Fitting a nanobody to ribosomal protein uS8

A leucine in a surface loop, with a pair of strand tyrosines nearby, marks the site where this nanobody meets its target, the bacterial small ribosomal subunit protein uS8.

Target sequence: MANHDPISDMLTRIRNASEKRHESTKVPASRMSRSIAKVLQQEGFIAEISEQGEGVRTELVLGLKYSGKHRQPTIRSMQRVSKPGLRIYKNTRGLPKVLGGLGVAIISTSKGVMSDRDARKQGVGGEVLCYVY

Starting nanobody: QVQLVESGGGLVQAGGSLRLSCAASGRTSSINTMGWFRQAPGKERESVAAIILSDGSAHYADSVKGRFTISRDNSKNTVYLQMNSLKPEDTAVYYCAAEAPPAKGTPDEFDYWGQGTQVTVSS

Structure prediction before any mutation:
Amino acid sequence: MANHDPISDMLTRIRNASEKRHESTKVPASRMSRSIAKVLQQEGFIAEISEQGEGVRTELVLGLKYSGKHRQPTIRSMQRVSKPGLRIYKNTRGLPKVLGGLGVAIISTSKGVMSDRDARKQGVGGEVLCYVY
Amino acid sequence: QVQLVESGGGLVQAGGSLRLSCAASGRTSSINTMGWFRQAPGKERESVAAIILSDGSAHYADSVKGRFTISRDNSKNTVYLQMNSLKPEDTAVYYCAAEAPPAKGTPDEFDYWGQGTQVTVSS
């Protein structure tokens, strides 16, 4: 049975828009996509988050960031880690450090979706959703 | 398997510049990422910069963005850290580190470390 993966779809949309140097991209709004977007914003990978549309057709609009003389995307890579059919969980001590801490792992925990850094601070583990750097 | 040797450390006045080098030898074809860490007395070691050897993309700690530049030579066996506009708080032992590609689905840990080179920035 094929599994739908809205997180992977969100990451793909962000990656594609960043590679094309778009100012923003849209993803379907959900509790999970809002939570992931907030972590990306808090960690400085995206700019503003806004919403448009109504009801079940509501979309998040994510402002994308670029820097330097060559207008390089702030998001260089996004990697889906935990997938339908192969979930990856880590306790607090096993939480990953991406590029020695220069990137972020986004963790779904009992206390919410947060960065690996925040999860360590709170002493929680969880499902490793993705790496960003 | 992989040996890392740092060079280029020393004493410099605030506002000055230094360039660190890290030469990798041994089974270097397995290395995916190289980076620089630093540790000041009484502090935890922190990541400063990293470069993905395959595409040259560079990543920096916020405290050094705009002042430090990581780069690599054509062989991908040597990486450099150009440190400009140095501040006394940059004083630390700087370590080169290298990472082999992890097993599928796991985050990277830096597997190989150099001995460190002292950088001292006087006020």

All structures and binding outcomes here are model predictions, and experiments might disagree. Residues are numbered sequentially along each chain, without an antibody numbering scheme.

At the start, binder framework residues Phe37 and Ser47 rest against target Gly100, and Ser47 also meets target Leu102. Ile52 and His59 in CDR2 and Phe110 in CDR3 make the binder's other main contacts. Each step mutates the running best, initially this design.

Binder Phe110 lies against target Leu99. Does the p.Phe110Leu variant bind more tightly than the running best? No, predicted binding is far weaker. The nanobody can no longer be placed reliably on the target. Leucine is still hydrophobic, so the loss suggests that this position needs the reach or flat face of a ring.

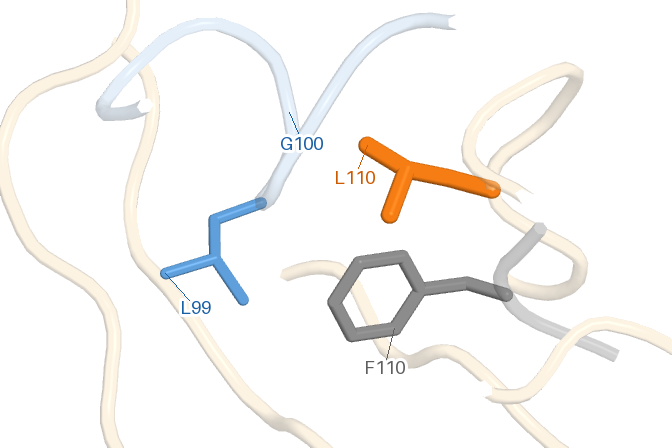
The p.Phe110Leu mutation, with the old side chain in gray, the new one in orange, and target Leu99 and Gly100 in blue. In every panel, a dashed line is a polar contact in that particular model; some don't hold up in repeat predictions, and the text doesn't count them.

Binder His59 touches target Arg76, Leu99, Leu102 and Tyr133. Should p.His59Asn be considered a downgrade? Yes, a large predicted downgrade. No dependable binding arrangement emerges. Asparagine can mimic some hydrogen bonds of histidine, but it is probably too small to span these target side chains.

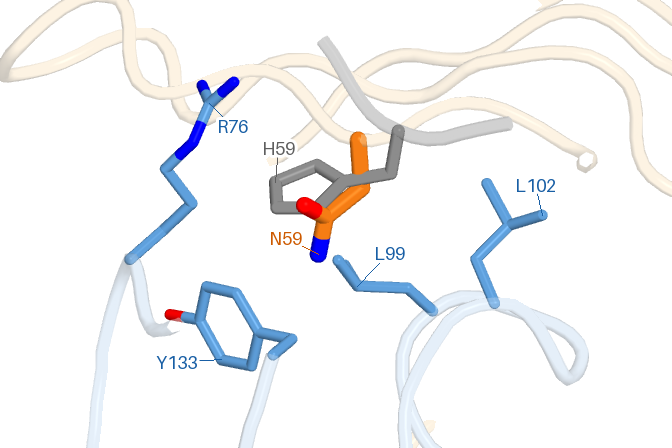
The p.His59Asn mutation among target Arg76, Leu99, Leu102 and Tyr133.

Binder Ala50 in CDR2 grazes target Leu102, and Thr106 in CDR3 grazes target Tyr131. Is p.Ala50Pro/p.Thr106Asn a good or a bad idea for binding? A bad one, as modelled binding drops steeply. The docking becomes uncertain. Proline removes a backbone hydrogen-bond donor and could distort the start of CDR2, but either mutation may be responsible.

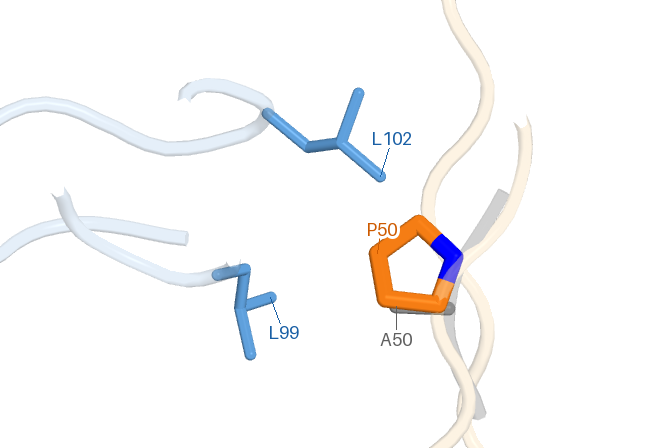
The p.Ala50Pro mutation near target Leu99 and Leu102, with the variant laid onto the earlier design's pose.

In CDR3, binder Asp108 just reaches target Lys97, while Phe110 sits on target Leu99. Is it true that p.Asp108Ser/p.Phe110Leu binds more poorly than the running best? Yes, it is predicted to bind much more poorly. Its position on the target is unresolved. The leucine mutation did as much alone, so we learn only that serine at 108 does not rescue it.

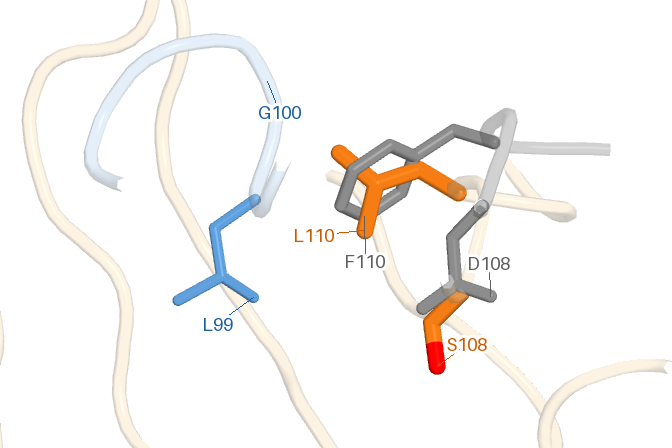
The p.Asp108Ser/p.Phe110Leu mutations with target Leu99 and Gly100.

Binder Gly105 in CDR3 has no lasting target contact, whereas His59 nestles among target Arg76, Leu99, Leu102 and Tyr133. Does p.His59Asn/p.Gly105Asn tighten binding? No, computed binding is far weaker. There is no trustworthy complex to inspect. Asparagine at 59 is probably sufficient to explain this, leaving the effect at 105 unknown.

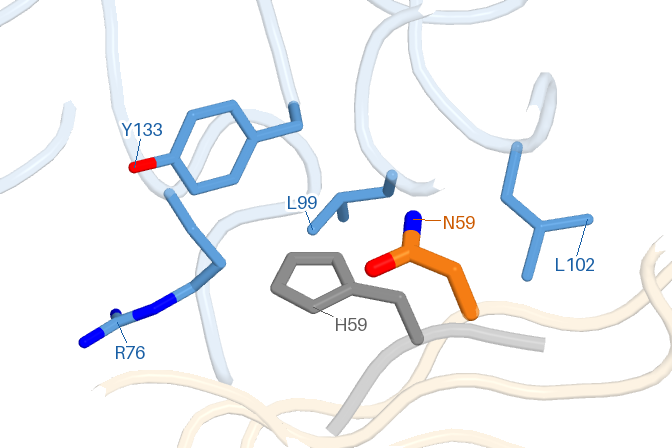
The p.His59Asn mutation of this pair, beside target Arg76, Leu99, Leu102 and Tyr133.

Binder Ile52 leans on target Tyr133, and Phe110 on target Leu99. Does p.Ile52Gly/p.Phe110Val count as a downgrade? Yes, the prediction is a severe downgrade. The variant finds no convincing placement. Both mutations remove hydrophobic surface, and although they are not tested separately, the result fits a need for the ring at 110.

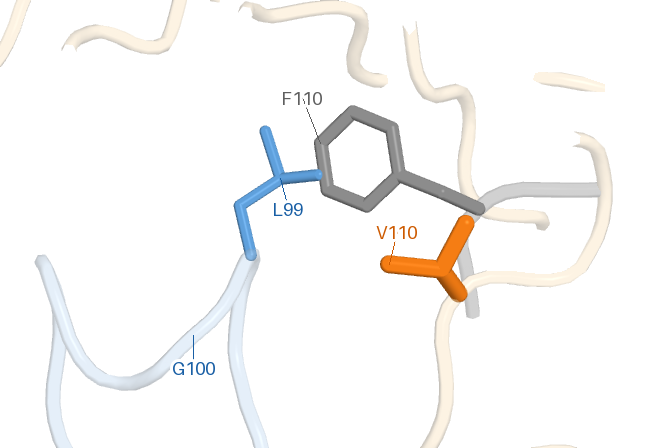
The p.Phe110Val mutation beside target Leu99 and Gly100.

Binder Lys104 in CDR3 makes no steady contact, and His59 meets target Arg76, Leu99, Leu102 and Tyr133. What about p.His59Trp/p.Lys104Gly, good idea or bad? Good, since predicted affinity rises, and this variant becomes the running best. Trp59 keeps the same partners, Gly104 stays free of the target, and binder Ile52 loses its contact with target Tyr133. The larger indole plausibly covers the leucines better and offers a broad face to the arginine and tyrosine, though removing the lysine may also contribute.

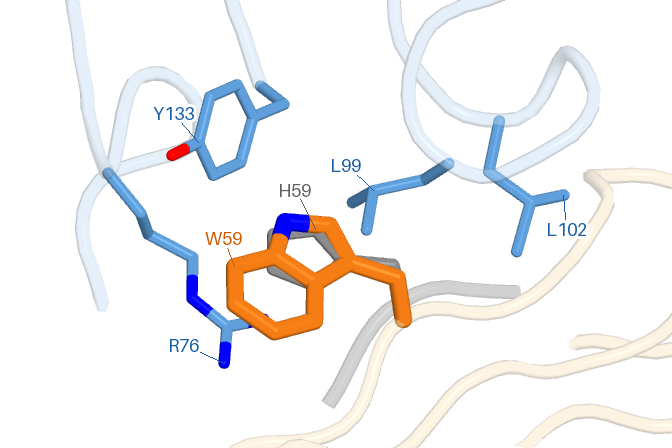
The p.His59Trp mutation among target Arg76, Leu99, Leu102 and Tyr133.

Binder Phe110 still presses on target Leu99. Is it fair to suspect that p.Phe110Asn binds more poorly than the new running best? Yes, modelled binding is far poorer. Even with Trp59 present, no clear binding mode remains. A small polar amide seems ill suited to covering a leucine.

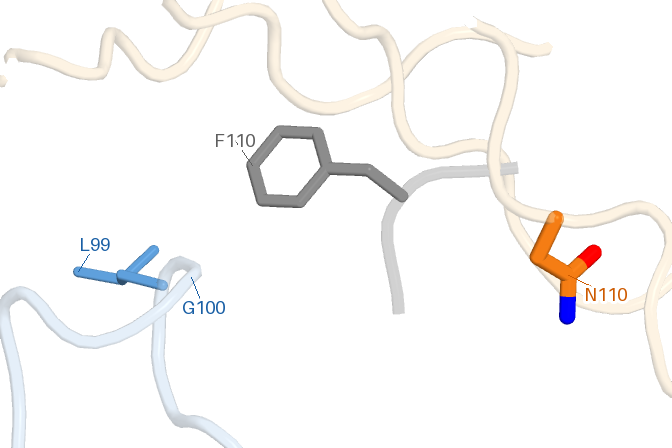
The p.Phe110Asn mutation near target Leu99 and Gly100, with the variant laid onto the earlier design's pose.

Binder Ala58 in CDR2 hydrogen-bonds through its backbone to target Arg76, and Thr106 now rests on target Tyr131. Does p.Ala58Val/p.Thr106Val bind more tightly? No, predicted binding is essentially unchanged, and neither mutation is kept. Val58 preserves the hydrogen bond, as suits a backbone interaction. Val106, similar in shape to threonine, stays on Tyr131 and also reaches target Gln79, with no net benefit for the pair.

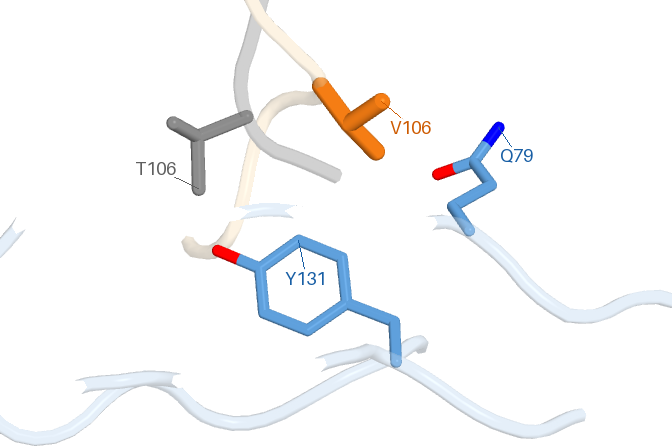
The p.Thr106Val mutation beside target Gln79 and Tyr131.

Binder Ala50 only brushes target Leu102. Should we call p.Ala50Ser a downgrade? Yes, it is a predicted downgrade. Ser50 settles against target Leu99, so a new contact is not necessarily a gain. Its hydroxyl probably gives up water without finding a polar partner among the leucines.

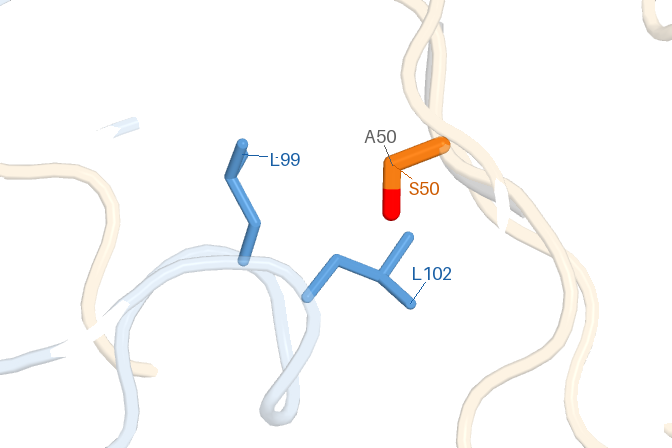
The p.Ala50Ser mutation beside target Leu99 and Leu102.

Binder Gly105 has no regular partner, and Thr106 lies on target Tyr131. Is p.Gly105His/p.Thr106Ala good or bad for binding? Good, as computed affinity rises, and both mutations join the running best. His105 makes no steady contact, Ala106 remains on Tyr131, and binder Asp108 now also lies against that tyrosine. A smaller residue at 106 may let the loop sit closer, or replacing glycine may stiffen it; this step cannot separate the two.

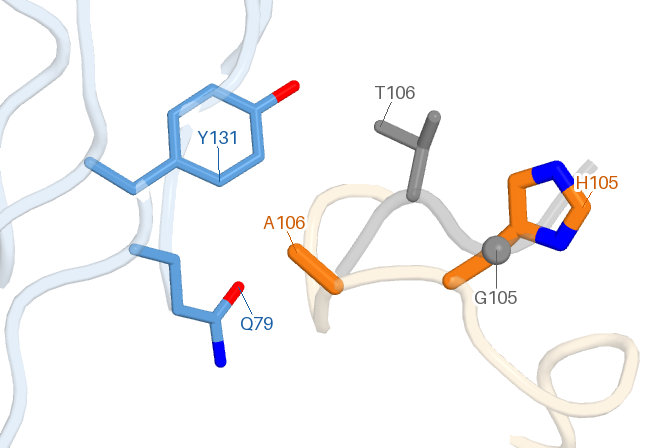
The p.Gly105His/p.Thr106Ala mutations with target Gln79 and Tyr131.

Binder Pro101 in CDR3 has no persistent contact with the target. Is it true that p.Pro101Arg binds more poorly? No, it is predicted to bind more strongly, and it becomes the running best. Arg101 has no persistent contact either, so the contacts do not explain the gain. A change in loop shape on losing proline is one possibility.

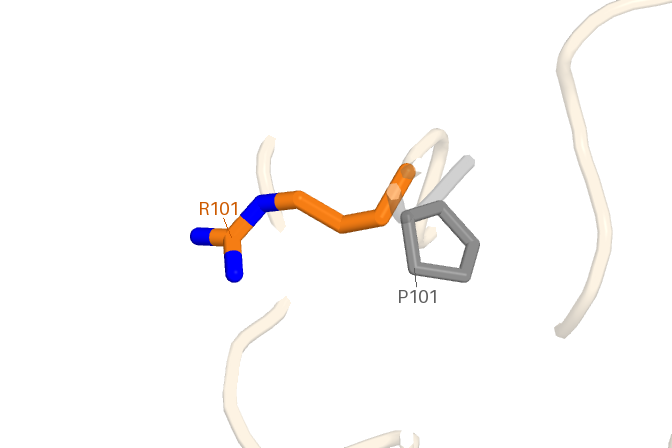
The p.Pro101Arg mutation, with no target residue close enough to be drawn.

Binder Pro107 in CDR3 fits against target Leu99 and Tyr133 and shares a backbone-to-backbone hydrogen bond with Leu99, which binder Phe110 also touches. Does p.Pro107Asn/p.Phe110Trp bind more tightly? No, expected binding is far weaker. Trp110 contacts target Leu99 and Gly100, but Asn107 merely skims target Lys97. Elsewhere, binder Ser47 loses a hydrogen bond to the Leu99 backbone, binder Ala50 comes away from Leu99, and binder Asp108 loses a hydrogen bond to target Tyr131. The rigid proline may have organized the loop, or the bulky tryptophan may wedge the surfaces apart.

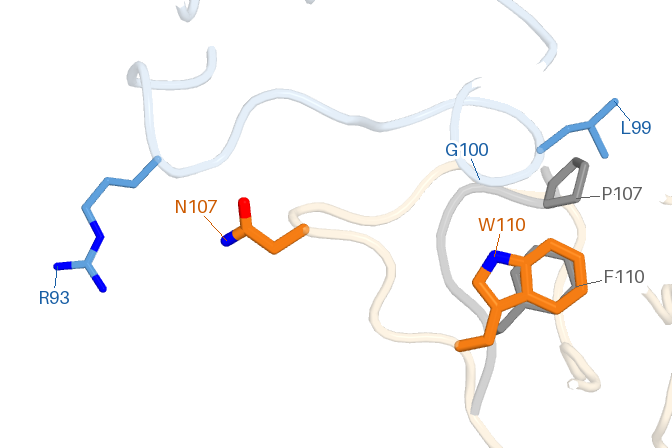
The p.Pro107Asn/p.Phe110Trp mutations near target Arg93, Leu99 and Gly100, with the old binder laid onto the new pose.

In the running best, binder Ala50 sits against target Leu99. Binder Asp108 pairs its backbone with that of target Lys97, and both touches and hydrogen-bonds to target Tyr131. Is p.Ala50Ser/p.Asp108Trp a downgrade? Yes, a major one by prediction. The complex is too uncertain to assign contacts. Serine alone caused a milder loss in an earlier design, which suggests that tryptophan adds harm, perhaps by crowding Tyr131 and removing its hydrogen-bond partner.

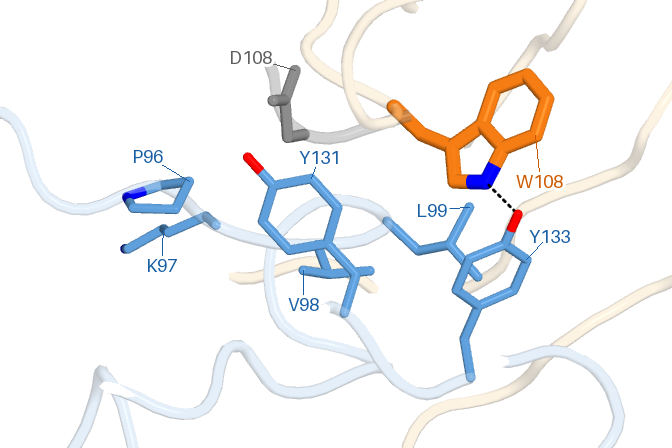
The p.Asp108Trp mutation with target Pro96, Lys97, Val98, Leu99, Tyr131 and Tyr133.

Binder Asp108 holds target Tyr131 and the Lys97 backbone, while its neighbor Glu109 scarcely reaches Lys97. Is p.Asp108Tyr/p.Glu109Asp a good or a bad idea? A bad one, since modelled binding drops. Tyr108 lies against target Pro96 and Tyr131 but makes neither of the former hydrogen bonds, and Asp109 remains marginal. The extra packing apparently fails to repay the lost polar bonds, although the mutation at 109 could share the blame.

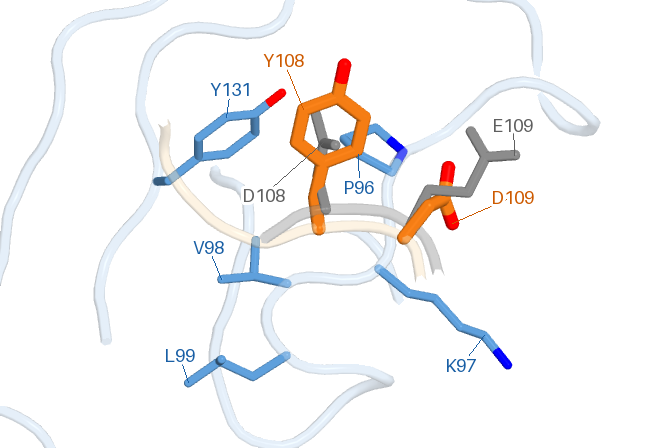
The p.Asp108Tyr/p.Glu109Asp mutations with target Pro96, Lys97, Val98, Leu99 and Tyr131.

The best design overall carries p.His59Trp/p.Pro101Arg/p.Lys104Gly/p.Gly105His/p.Thr106Ala. It is predicted to bind far better than the starting nanobody, with a confidently modelled interface.

Final nanobody: QVQLVESGGGLVQAGGSLRLSCAASGRTSSINTMGWFRQAPGKERESVAAIILSDGSAWYADSVKGRFTISRDNSKNTVYLQMNSLKPEDTAVYYCAAEARPAGHAPDEFDYWGQGTQVTVSS

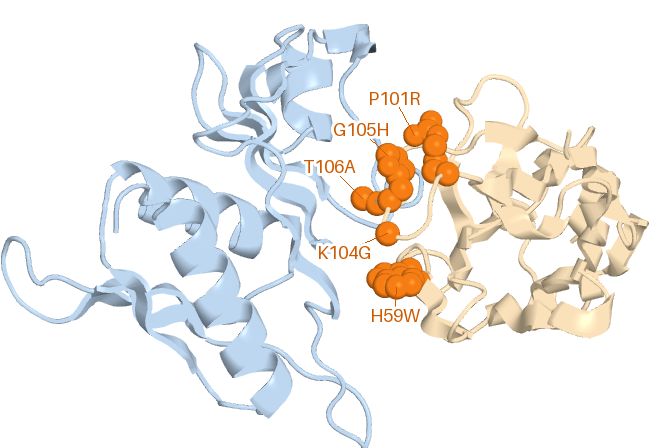
The final complex, with the target in pale blue, the binder in pale orange, and side chains that differ from the start as orange spheres.

The predictions favor a binder that surrounds target Leu99 with nonpolar side chains, here Ala50, Trp59, Pro107 and Phe110. They favor phenylalanine at 110, alanine over serine at 50, and a large aromatic at 59 that also reaches target Arg76, Leu102 and Tyr133, although tryptophan there was tested only in a pair. Binder Phe37 and Ser47 support this cluster against target Gly100.

Hydrogen bonds border the cluster in the favored design: binder Ser47 and Pro107 bond to the target Leu99 backbone, Ala58 to target Arg76, and Asp108 to target Lys97 and Tyr131. A small residue at 106 suffices against Tyr131, and arginine is favored over proline at 101 despite having no steady contact. The predictions argue against smaller, nonaromatic residues at 59 or 110 and a hydroxyl at 50. Less certainly, because the evidence comes from paired mutations, they also argue against replacing Pro107, enlarging Phe110 or putting a bulky aromatic at 108.